# Paired mutations in a minibinder against a fungal ssDNA binding protein

The starting design was a helical minibinder of 77 residues that had no reliably modelled position on its target, a single-stranded DNA (ssDNA) binding protein from leotiomyceta. Every structure and binding effect described here was computed, not measured.

Target sequence: MSSFMLRRALRTSAPIARTFSTSSPRSSFAKMTIVGRLADSPELQATSTGQEVLKYAVGTSSGRGESQKTNWFKVASFLPEGPQREFITSLDKGTLVYVEGEASYSKYSDKDGKEMQSLNLIQTKFEVLSPRKPAQ

Starting binder sequence: QPPTEAQRREAYRFIRLLRIIRSELMKEHPDKQLLAALFEAGPDNRESFRKKGNAALAARYIREFERIADLFEAQNQ

Predicted complex (target, then binder):
């Protein structure tokens, strides 16, 4: 009757370790984990197609003294309208956050029209590690 | 008495943090800097979480957090 049902049964009887791992079936990907502080409140923007995207940057510090460096990582979140997106949008500059994301390069043009690339994360997990005290 | 929305949100955040901690501890080479940051973010709101969230859920996950923290400290001696 259904070749779909038979093929599904054959896949589930194949090596259990692969289905057990719950890992992505893709053979290549880039994932990044960042713990750092928000550069500013996340900003809700619209793409050219009208899709909403929440954009923010997370800063990490490395080194000491004169060699201290802050790295800024741009993150895009495609969470739909709802309580989670509203919560993230409400966060203040300096909030300590945990972000997991898929890393990619975004293309843009400079003033001379030359194509450039920047590293971006597409958010897959977001957590507040140290809530910022409300401004008084 | 039912928990407030803020208490429920904090309880679920705590559960998600515990899952991240467990996942990291199960790696061959857990990242000590990440674990330290996650433990610092633990139930700092523990009193509110215990008293005004889902009490049974909160107690179970606070005990689990404490168990994982003890394992982390034992590994870092």
């Amino acid at each position: 009757m259904s070749s779909f049902m038979l093929r599904r049964a054959l896949r589930t009887s194949a090596p259990i370790a692969r289905t057990f791992s719950t890992s992505s079936p893709r053979s290549s990907f880039a994932k990044m984990t960042i713990v750092g502080r928000l550069a500013d409140s996340p900003e809700l923007q619209a793409t050219s197609t009208g899709q909403e995207v929440l954009k923010y940057a997370v800063g990490t510090s490395s080194g000491r003294g004169e060699s201290q460096k802050t790295n800024w990582f741009k993150v895009a979140s495609f969470l739909p309208e709802g309580p989670q997106r509203e919560f993230i949008t409400s966060l203040d500059k300096g909030t300590l956050v945990y972000v997991e994301g898929e890393a990619s390069y975004s293309k843009y043009s400079d003033k001379d029209g030359k194509e450039m690339q920047s590293l971006n994360l597409i958010q897959t997990k977001f957590e507040v590690l140290s809530p910022r005290k409300p401004a008084q | 008495q039912p928990p407030t929305e803020a208490q429920r949100r904090e309880a679920y955040r705590f559960i998600r943090l515990l899952r991240i901690i467990r996942s990291e501890l199960m790696k061959e080479h857990p990242d000590k800097q990440l674990l330290a940051a996650l433990f610092e973010a633990g139930p700092d709101n523990r009193e509110s979480f215990r008293k005004k969230g889902n009490a049974a859920l909160a107690a179970r996950y606070i005990r689990e957090f404490e168990r994982i923290a003890d394992l982390f400290e034992a590994q870092n001696q």

Each mutant carried two binder mutations and was compared with the parent, the best design up to that point.

## p.Arg16Met and p.Leu34Glu

The predicted effect of p.Arg16Met in helix 1 with p.Leu34Glu in helix 2 was negative. The pair removed a positive charge and added a negative one, but neither design could be placed reliably, so no contact explained the result.

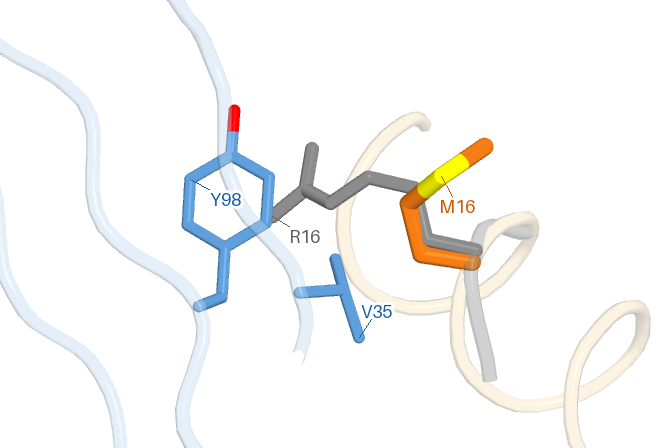
The p.Arg16Met site near target Val35 and Tyr98, with the parent laid onto the mutant's pose (old side chain gray, new orange, target residues blue). Throughout, dashed lines are the polar contacts of just the one model drawn; only those that persist from model to model count as bonds in the text.

## p.Ile20Leu and p.Ala69Arg

Combining p.Ile20Leu in helix 1 with p.Ala69Arg in helix 3 was computed to be favorable, and both were kept. The binder now had a defined pose, its Leu20 resting against target strand residues Tyr98 and Glu127, while its Arg69 made no lasting contact. Moving the side-chain branch away from the backbone may have improved the fit at position 20, although an indirect contribution from the arginine remained possible.

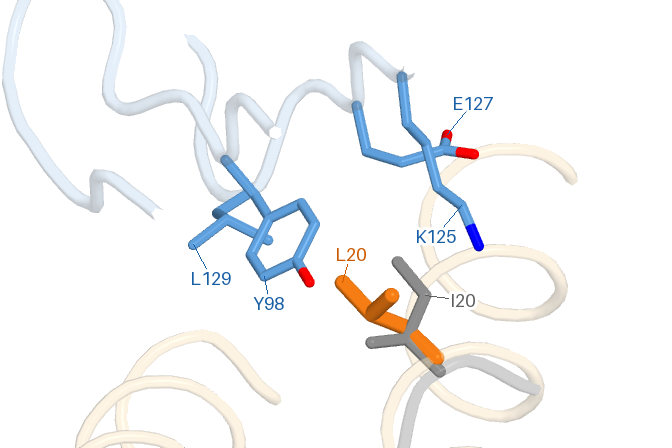
The p.Ile20Leu site with target Tyr98, Lys125, Glu127 and Leu129, the parent laid onto the mutant's pose.

## p.Leu25Val and p.Lys27His

For p.Leu25Val in helix 1 and p.Lys27His in the following loop, the predicted effect was strongly negative. Binder Leu25 had lain against target Leu6 and Leu10, and the backbone of binder Lys27 had hydrogen-bonded to target Arg7. The mutant lost its defined pose, perhaps because valine is shorter and less suited to helices.

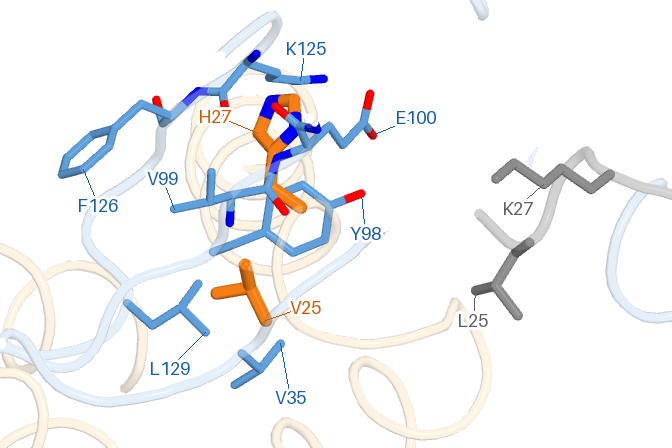
The p.Leu25Val and p.Lys27His mutant on the parent's pose, with target residues including Val35, Tyr98 and Leu129.

## p.Arg22Phe and p.Leu25Trp

The helix 1 mutations p.Arg22Phe and p.Leu25Trp were computed to be highly unfavorable. Binder Arg22 had touched target Leu10 and Ala14 and hydrogen-bonded to the target's Ser13 and Leu10 backbone. A phenylalanine side chain cannot make those bonds, and tryptophan may have crowded target Leu6 and Leu10. No dependable pose remained.

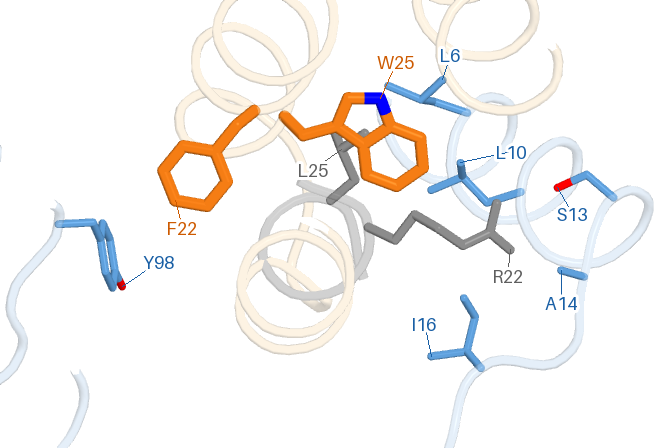
The p.Arg22Phe and p.Leu25Trp mutant on the parent's pose, near target Leu6, Leu10, Ser13 and Ala14.

## p.Arg13Phe and p.Arg22Val

Also in helix 1, p.Arg13Phe with p.Arg22Val had a negative predicted effect. Binder Arg13 had lain along target Val128 and Leu129, hydrogen-bonding to the latter's backbone. Both mutations replaced hydrogen-bond donors with nonpolar groups, which may explain why the mutant's placement became uncertain.

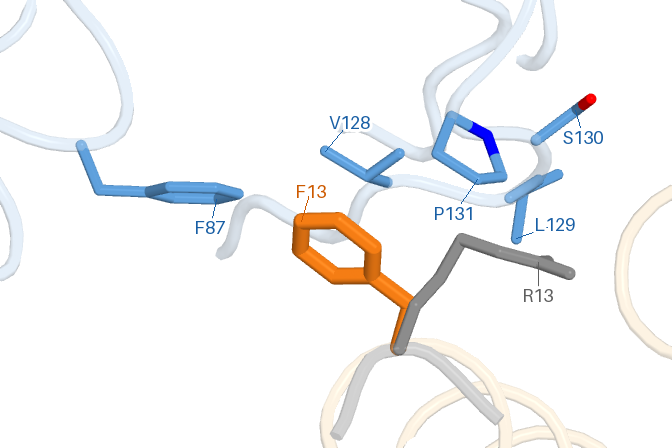
The p.Arg13Phe site with target Phe87 and Val128 to Pro131.

## p.Leu20Met and p.Lys27Arg

The mutant carrying p.Leu20Met and p.Lys27Arg was computed to be unfavorable. Binder Met20 retained target Tyr98 and Glu127 and also reached Leu129, but the binder's loop lost its bond to target Arg7. Binder Met26, Phe72 and Gln75 also parted from target Leu10, Leu6 and Ser2, respectively. These losses may have outweighed methionine's extra reach.

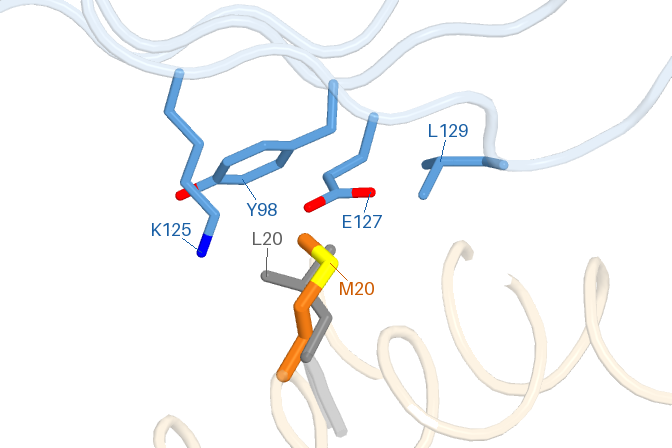
The p.Leu20Met site with target Tyr98, Lys125, Glu127 and Leu129.

## p.Ala41Met and p.Gln75Thr

Pairing p.Ala41Met in helix 2 with p.Gln75Thr in helix 3 gave a large negative predicted effect. Binder Ala41 had sat against target Leu129, and binder Gln75 against target Met1, Ser2 and Leu6. The mutant could not be placed with confidence, possibly because methionine needed more room or threonine lacked reach.

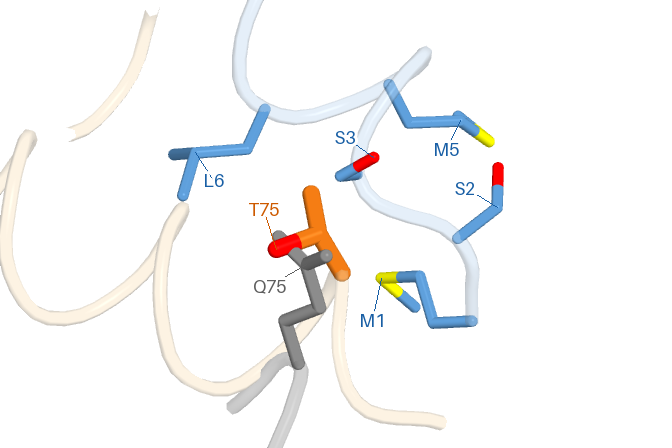
The p.Gln75Thr site, laid onto the parent's pose, near target Met1, Ser2 and Leu6.

## p.Phe39Ile and p.Pro43Arg

The predicted effect of p.Phe39Ile and p.Pro43Arg, both in helix 2, was positive, and this mutant became the parent. Neither position held a steady target contact before or after, although replacing proline may have regularized the helix.

Elsewhere, binder Glu5 and Arg9 met target Pro83 and Gln84, respectively, and binder Asn45 took over from Arg13 in bonding to the target's Leu129 backbone. Binder Arg67 lost its hydrogen bonds to target Ala9 and Ser13.

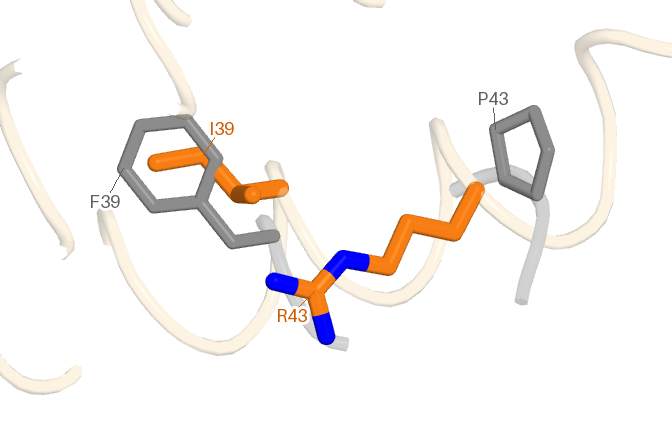
The p.Phe39Ile and p.Pro43Arg sites, with no target residue close enough to draw.

## p.Arg22Trp and p.Pro30Asp

Together, p.Arg22Trp in helix 1 and p.Pro30Asp in the adjoining loop were computed to be strongly unfavorable. The original residues had only grazed target Leu10 and Arg7, respectively, yet the mutant had no reliable pose. Such slight contacts did not account for so large a decline.

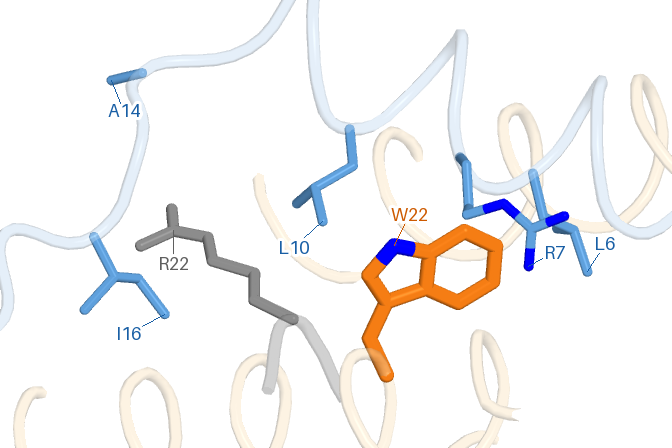
The p.Arg22Trp site, laid onto the parent's pose, near target Leu6, Arg7, Leu10 and Ala14.

## p.Leu17Met and p.Ala41Leu

With p.Leu17Met in helix 1 and p.Ala41Leu in helix 2, the predicted effect was sharply negative. Target Leu129 had been brushed by binder Leu17 and packed against binder Ala41. The pose again became uncertain when position 41 grew, suggesting limited space there, though neither enlargement was tested alone.

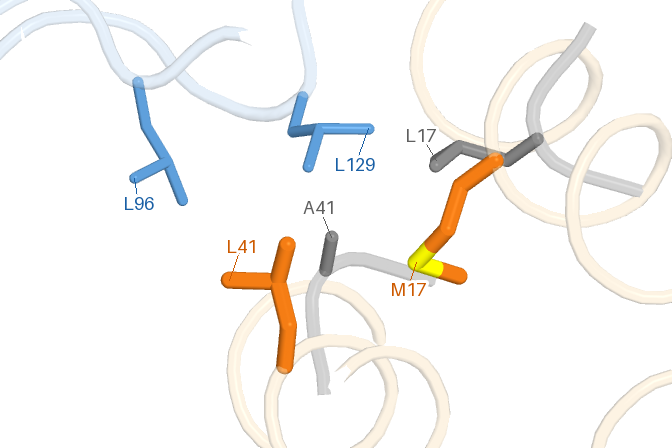
The p.Ala41Leu and p.Leu17Met sites with target Leu96 and Leu129.

## p.Arg9Pro and p.Glu64Arg

Introducing p.Arg9Pro in helix 1 and p.Glu64Arg in helix 3 was computed to be unfavorable. Binder Arg9 had touched target Gln84 and Phe87, whereas proline kept only the latter; binder position 64 stayed unengaged. The pose shifted, separating binder Glu5 from target Pro83 and binder Met26 from target Leu10. Proline, lacking a backbone amide hydrogen, may have distorted the helix.

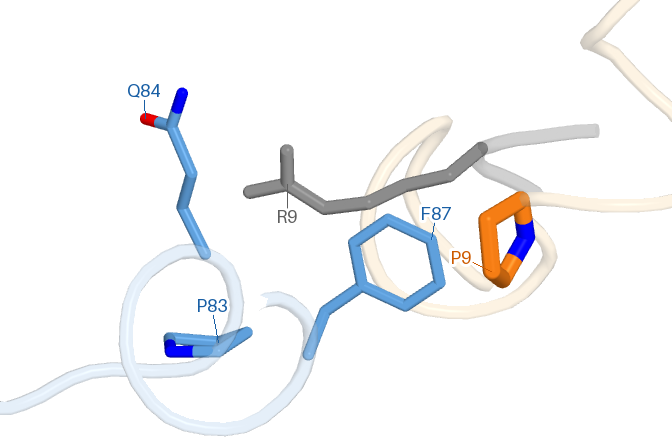
The p.Arg9Pro site with target Pro83, Gln84 and Phe87.

## p.Ala11Val and p.Tyr61Trp

The mutations p.Ala11Val in helix 1 and p.Tyr61Trp in helix 3 had a positive predicted effect and were carried forward. Neither site engaged the target steadily in either design, so the larger side chains may have acted through the binder's own packing. The pose moved, bringing binder Ser48 onto target Pro131, while binder Glu5 and Arg9 left target Pro83, Gln84 and Phe87.

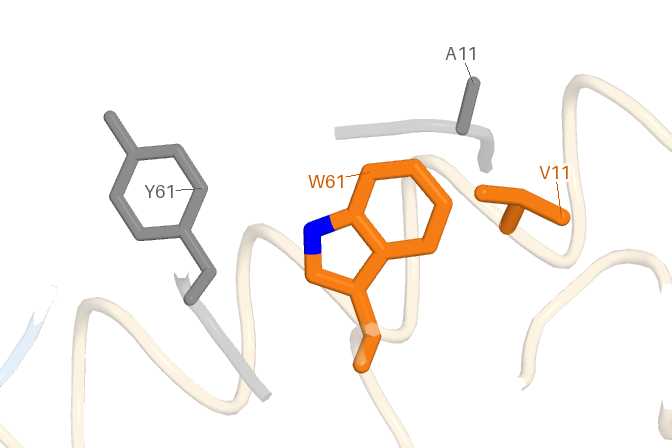
The p.Ala11Val and p.Tyr61Trp sites, with no target residue within drawing range.

## p.Leu20Ala and p.Leu71Ile

The combination of p.Leu20Ala in helix 1 and p.Leu71Ile in helix 3 was computed to be very unfavorable. Of the two binder leucines, only Leu20 had held the target, at Tyr98 and Glu127. Alanine was probably too short to cover that surface, and the mutant had no settled pose.

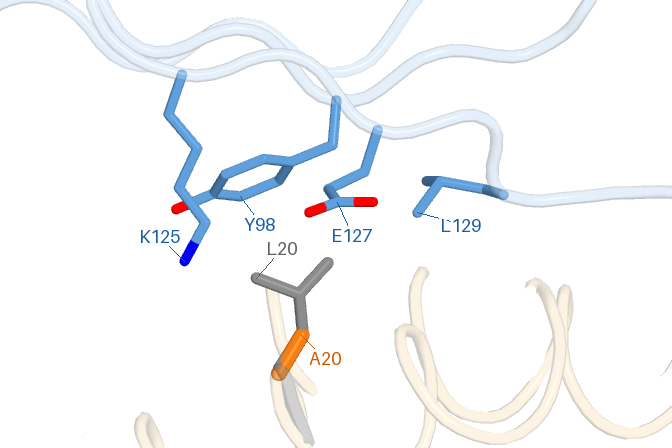
The p.Leu20Ala site, laid onto the parent's pose, with target Tyr98, Lys125, Glu127 and Leu129.

## p.Lys27Phe and p.Glu28Arg

For the loop mutations p.Lys27Phe and p.Glu28Arg, the predicted effect was strongly negative. Neither position made persistent target contact in parent or mutant, yet the binder adopted a different pose. Direct contacts offered no explanation.

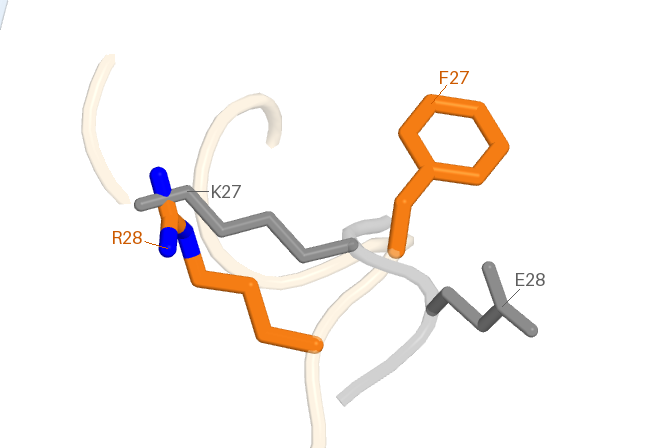
The p.Lys27Phe and p.Glu28Arg sites, the parent laid onto the mutant's pose, with no target residue near enough to show.

## p.Asn45Trp and p.Ile68Leu

The mutant with p.Asn45Trp in helix 2 and p.Ile68Leu in helix 3 was computed to be favorable and replaced the parent. Binder Asn45 had bonded to the target's Leu129 backbone and touched its Pro131. Tryptophan kept that bond and spread across target Leu129, Ser130 and Pro131. Its broad ring, which carries a hydrogen-bond donor, plausibly suited this loop, although the mutation at position 68, which made no steady contact, could also have contributed.

As the pose adjusted, binder Arg13 exchanged target Val128 for Phe87, and binder Lys52 reached target Pro134.

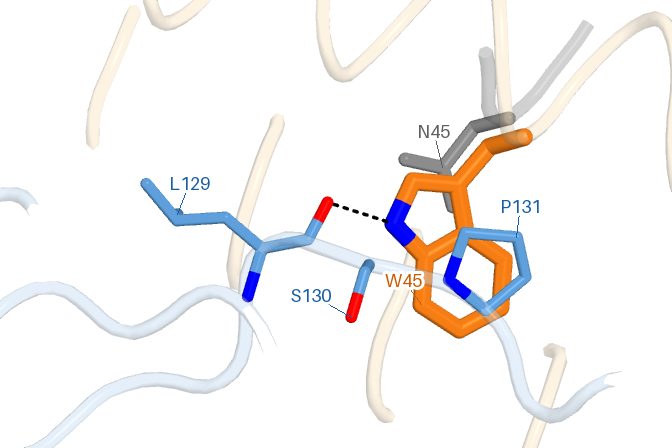
The p.Asn45Trp site with target Leu129, Ser130 and Pro131.

## p.Arg16Met and p.Leu20Phe

In helix 1, p.Arg16Met with p.Leu20Phe produced a large negative predicted effect. Binder Arg16 had packed against target Glu127 and formed a salt bridge with it; uncharged methionine did neither. Binder Phe20 kept target Tyr98 but traded Glu127 for Leu129. Abandoning the glutamate probably mattered, and binder Glu10, Trp45 and Lys52 also lost contacts with target Arg132, Leu129 and Pro134, respectively.

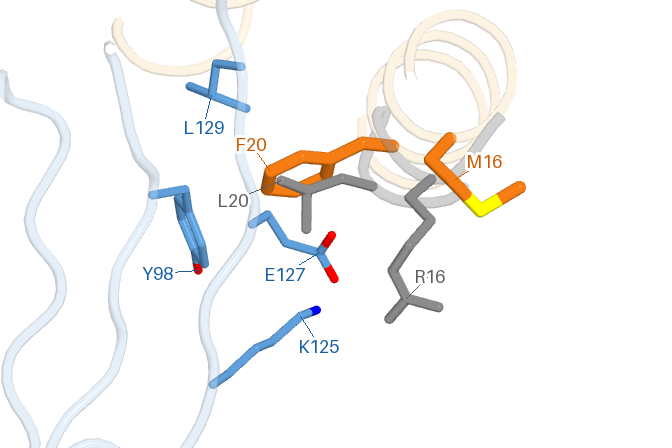
The p.Leu20Phe and p.Arg16Met sites with target Tyr98, Lys125, Glu127 and Leu129.

## p.Leu20Met and p.Trp45Leu

Joining p.Leu20Met to p.Trp45Leu was computed to be highly unfavorable. Binder Met20 again added target Leu129 to its contacts, but binder Leu45 merely skimmed that residue, without tryptophan's hydrogen bond or broad coverage. In the shifted pose, binder Glu10 lost its bond to target Arg132, and binder Arg13 and Arg16 lost their packing against target Phe87 and Glu127.

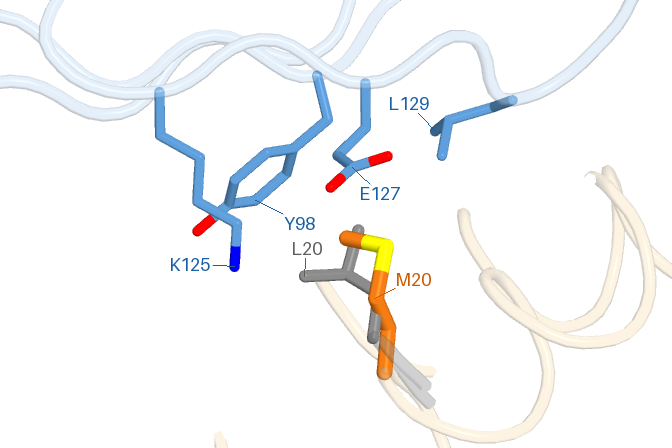
The p.Leu20Met site beside target Tyr98, Lys125, Glu127 and Leu129.

## p.Phe14Met and p.Trp45Leu

When p.Phe14Met in helix 1 accompanied p.Trp45Leu, the predicted effect was strongly negative. Binder position 14 remained unengaged, and Leu45 held no steady contact. The binder shifted, its Arg13 moving from target Phe87 to Pro131, while its Glu10 and Ser48 released target Arg132 and Pro131. Loss of the tryptophan, shared with the preceding mutant, was the likeliest cause.

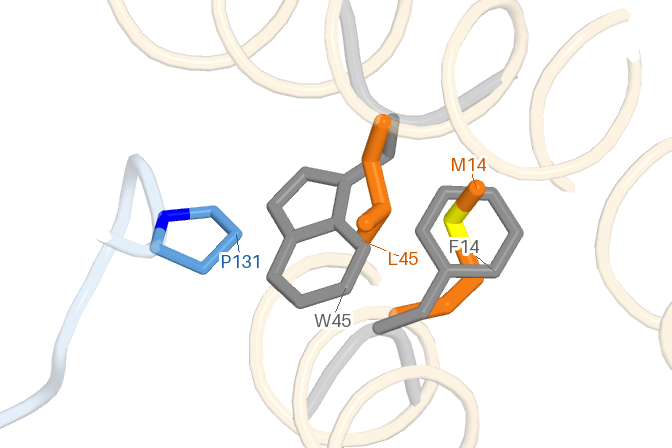
The p.Trp45Leu and p.Phe14Met sites with target Pro131, the parent laid onto the mutant's pose.

## The final design and the target's preferences

The best design overall was the p.Asn45Trp and p.Ile68Leu mutant, which had inherited p.Ile20Leu, p.Ala69Arg, p.Phe39Ile, p.Pro43Arg, p.Ala11Val and p.Tyr61Trp. It was computed to be far more favorable than the start, with a confidently modelled interface.

Final binder sequence: QPPTEAQRREVYRFIRLLRLIRSELMKEHPDKQLLAALIEAGRDWRESFRKKGNAALAARWIREFERLRDLFEAQNQ

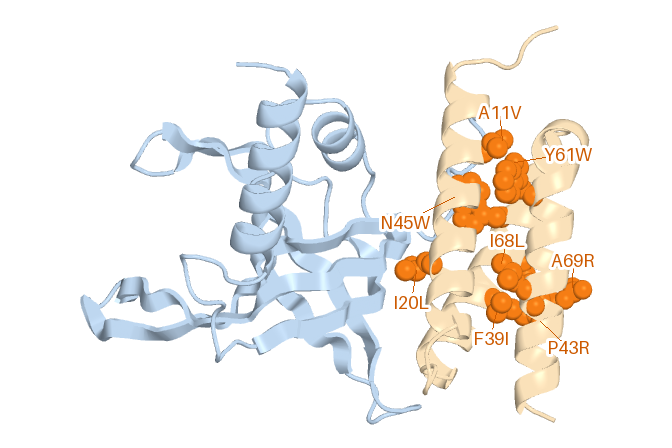
The whole final complex, with the target pale blue, the binder pale orange and side chains differing from the start as orange spheres.

The predictions favored a binder covering the target's strand residues Tyr98 and Glu127 and its loop from Leu129 to Pro134. The preferred binder residues were a medium-sized aliphatic leucine at 20 against the strands, a positively charged arginine at 16 opposite the glutamate, a small alanine at 41 against target Leu129, and a tryptophan at 45 to pack along the loop and bond to its backbone. In support, binder Arg13, Leu34, Leu38, Ser48 and Lys52 met target Phe87, Tyr98, Leu129, Pro131 and Pro134, respectively, while binder Glu10 and Lys52 hydrogen-bonded to the target's Arg132 backbone.

Because mutations came in pairs, preferences at single positions remained inferences, and even pairs with no steady target contact could help or harm. Within those limits, the predictions disfavored binders with alanine, methionine or phenylalanine at 20, methionine at 16, added bulk at 41, leucine at 45, or proline at helical positions 9 and 43.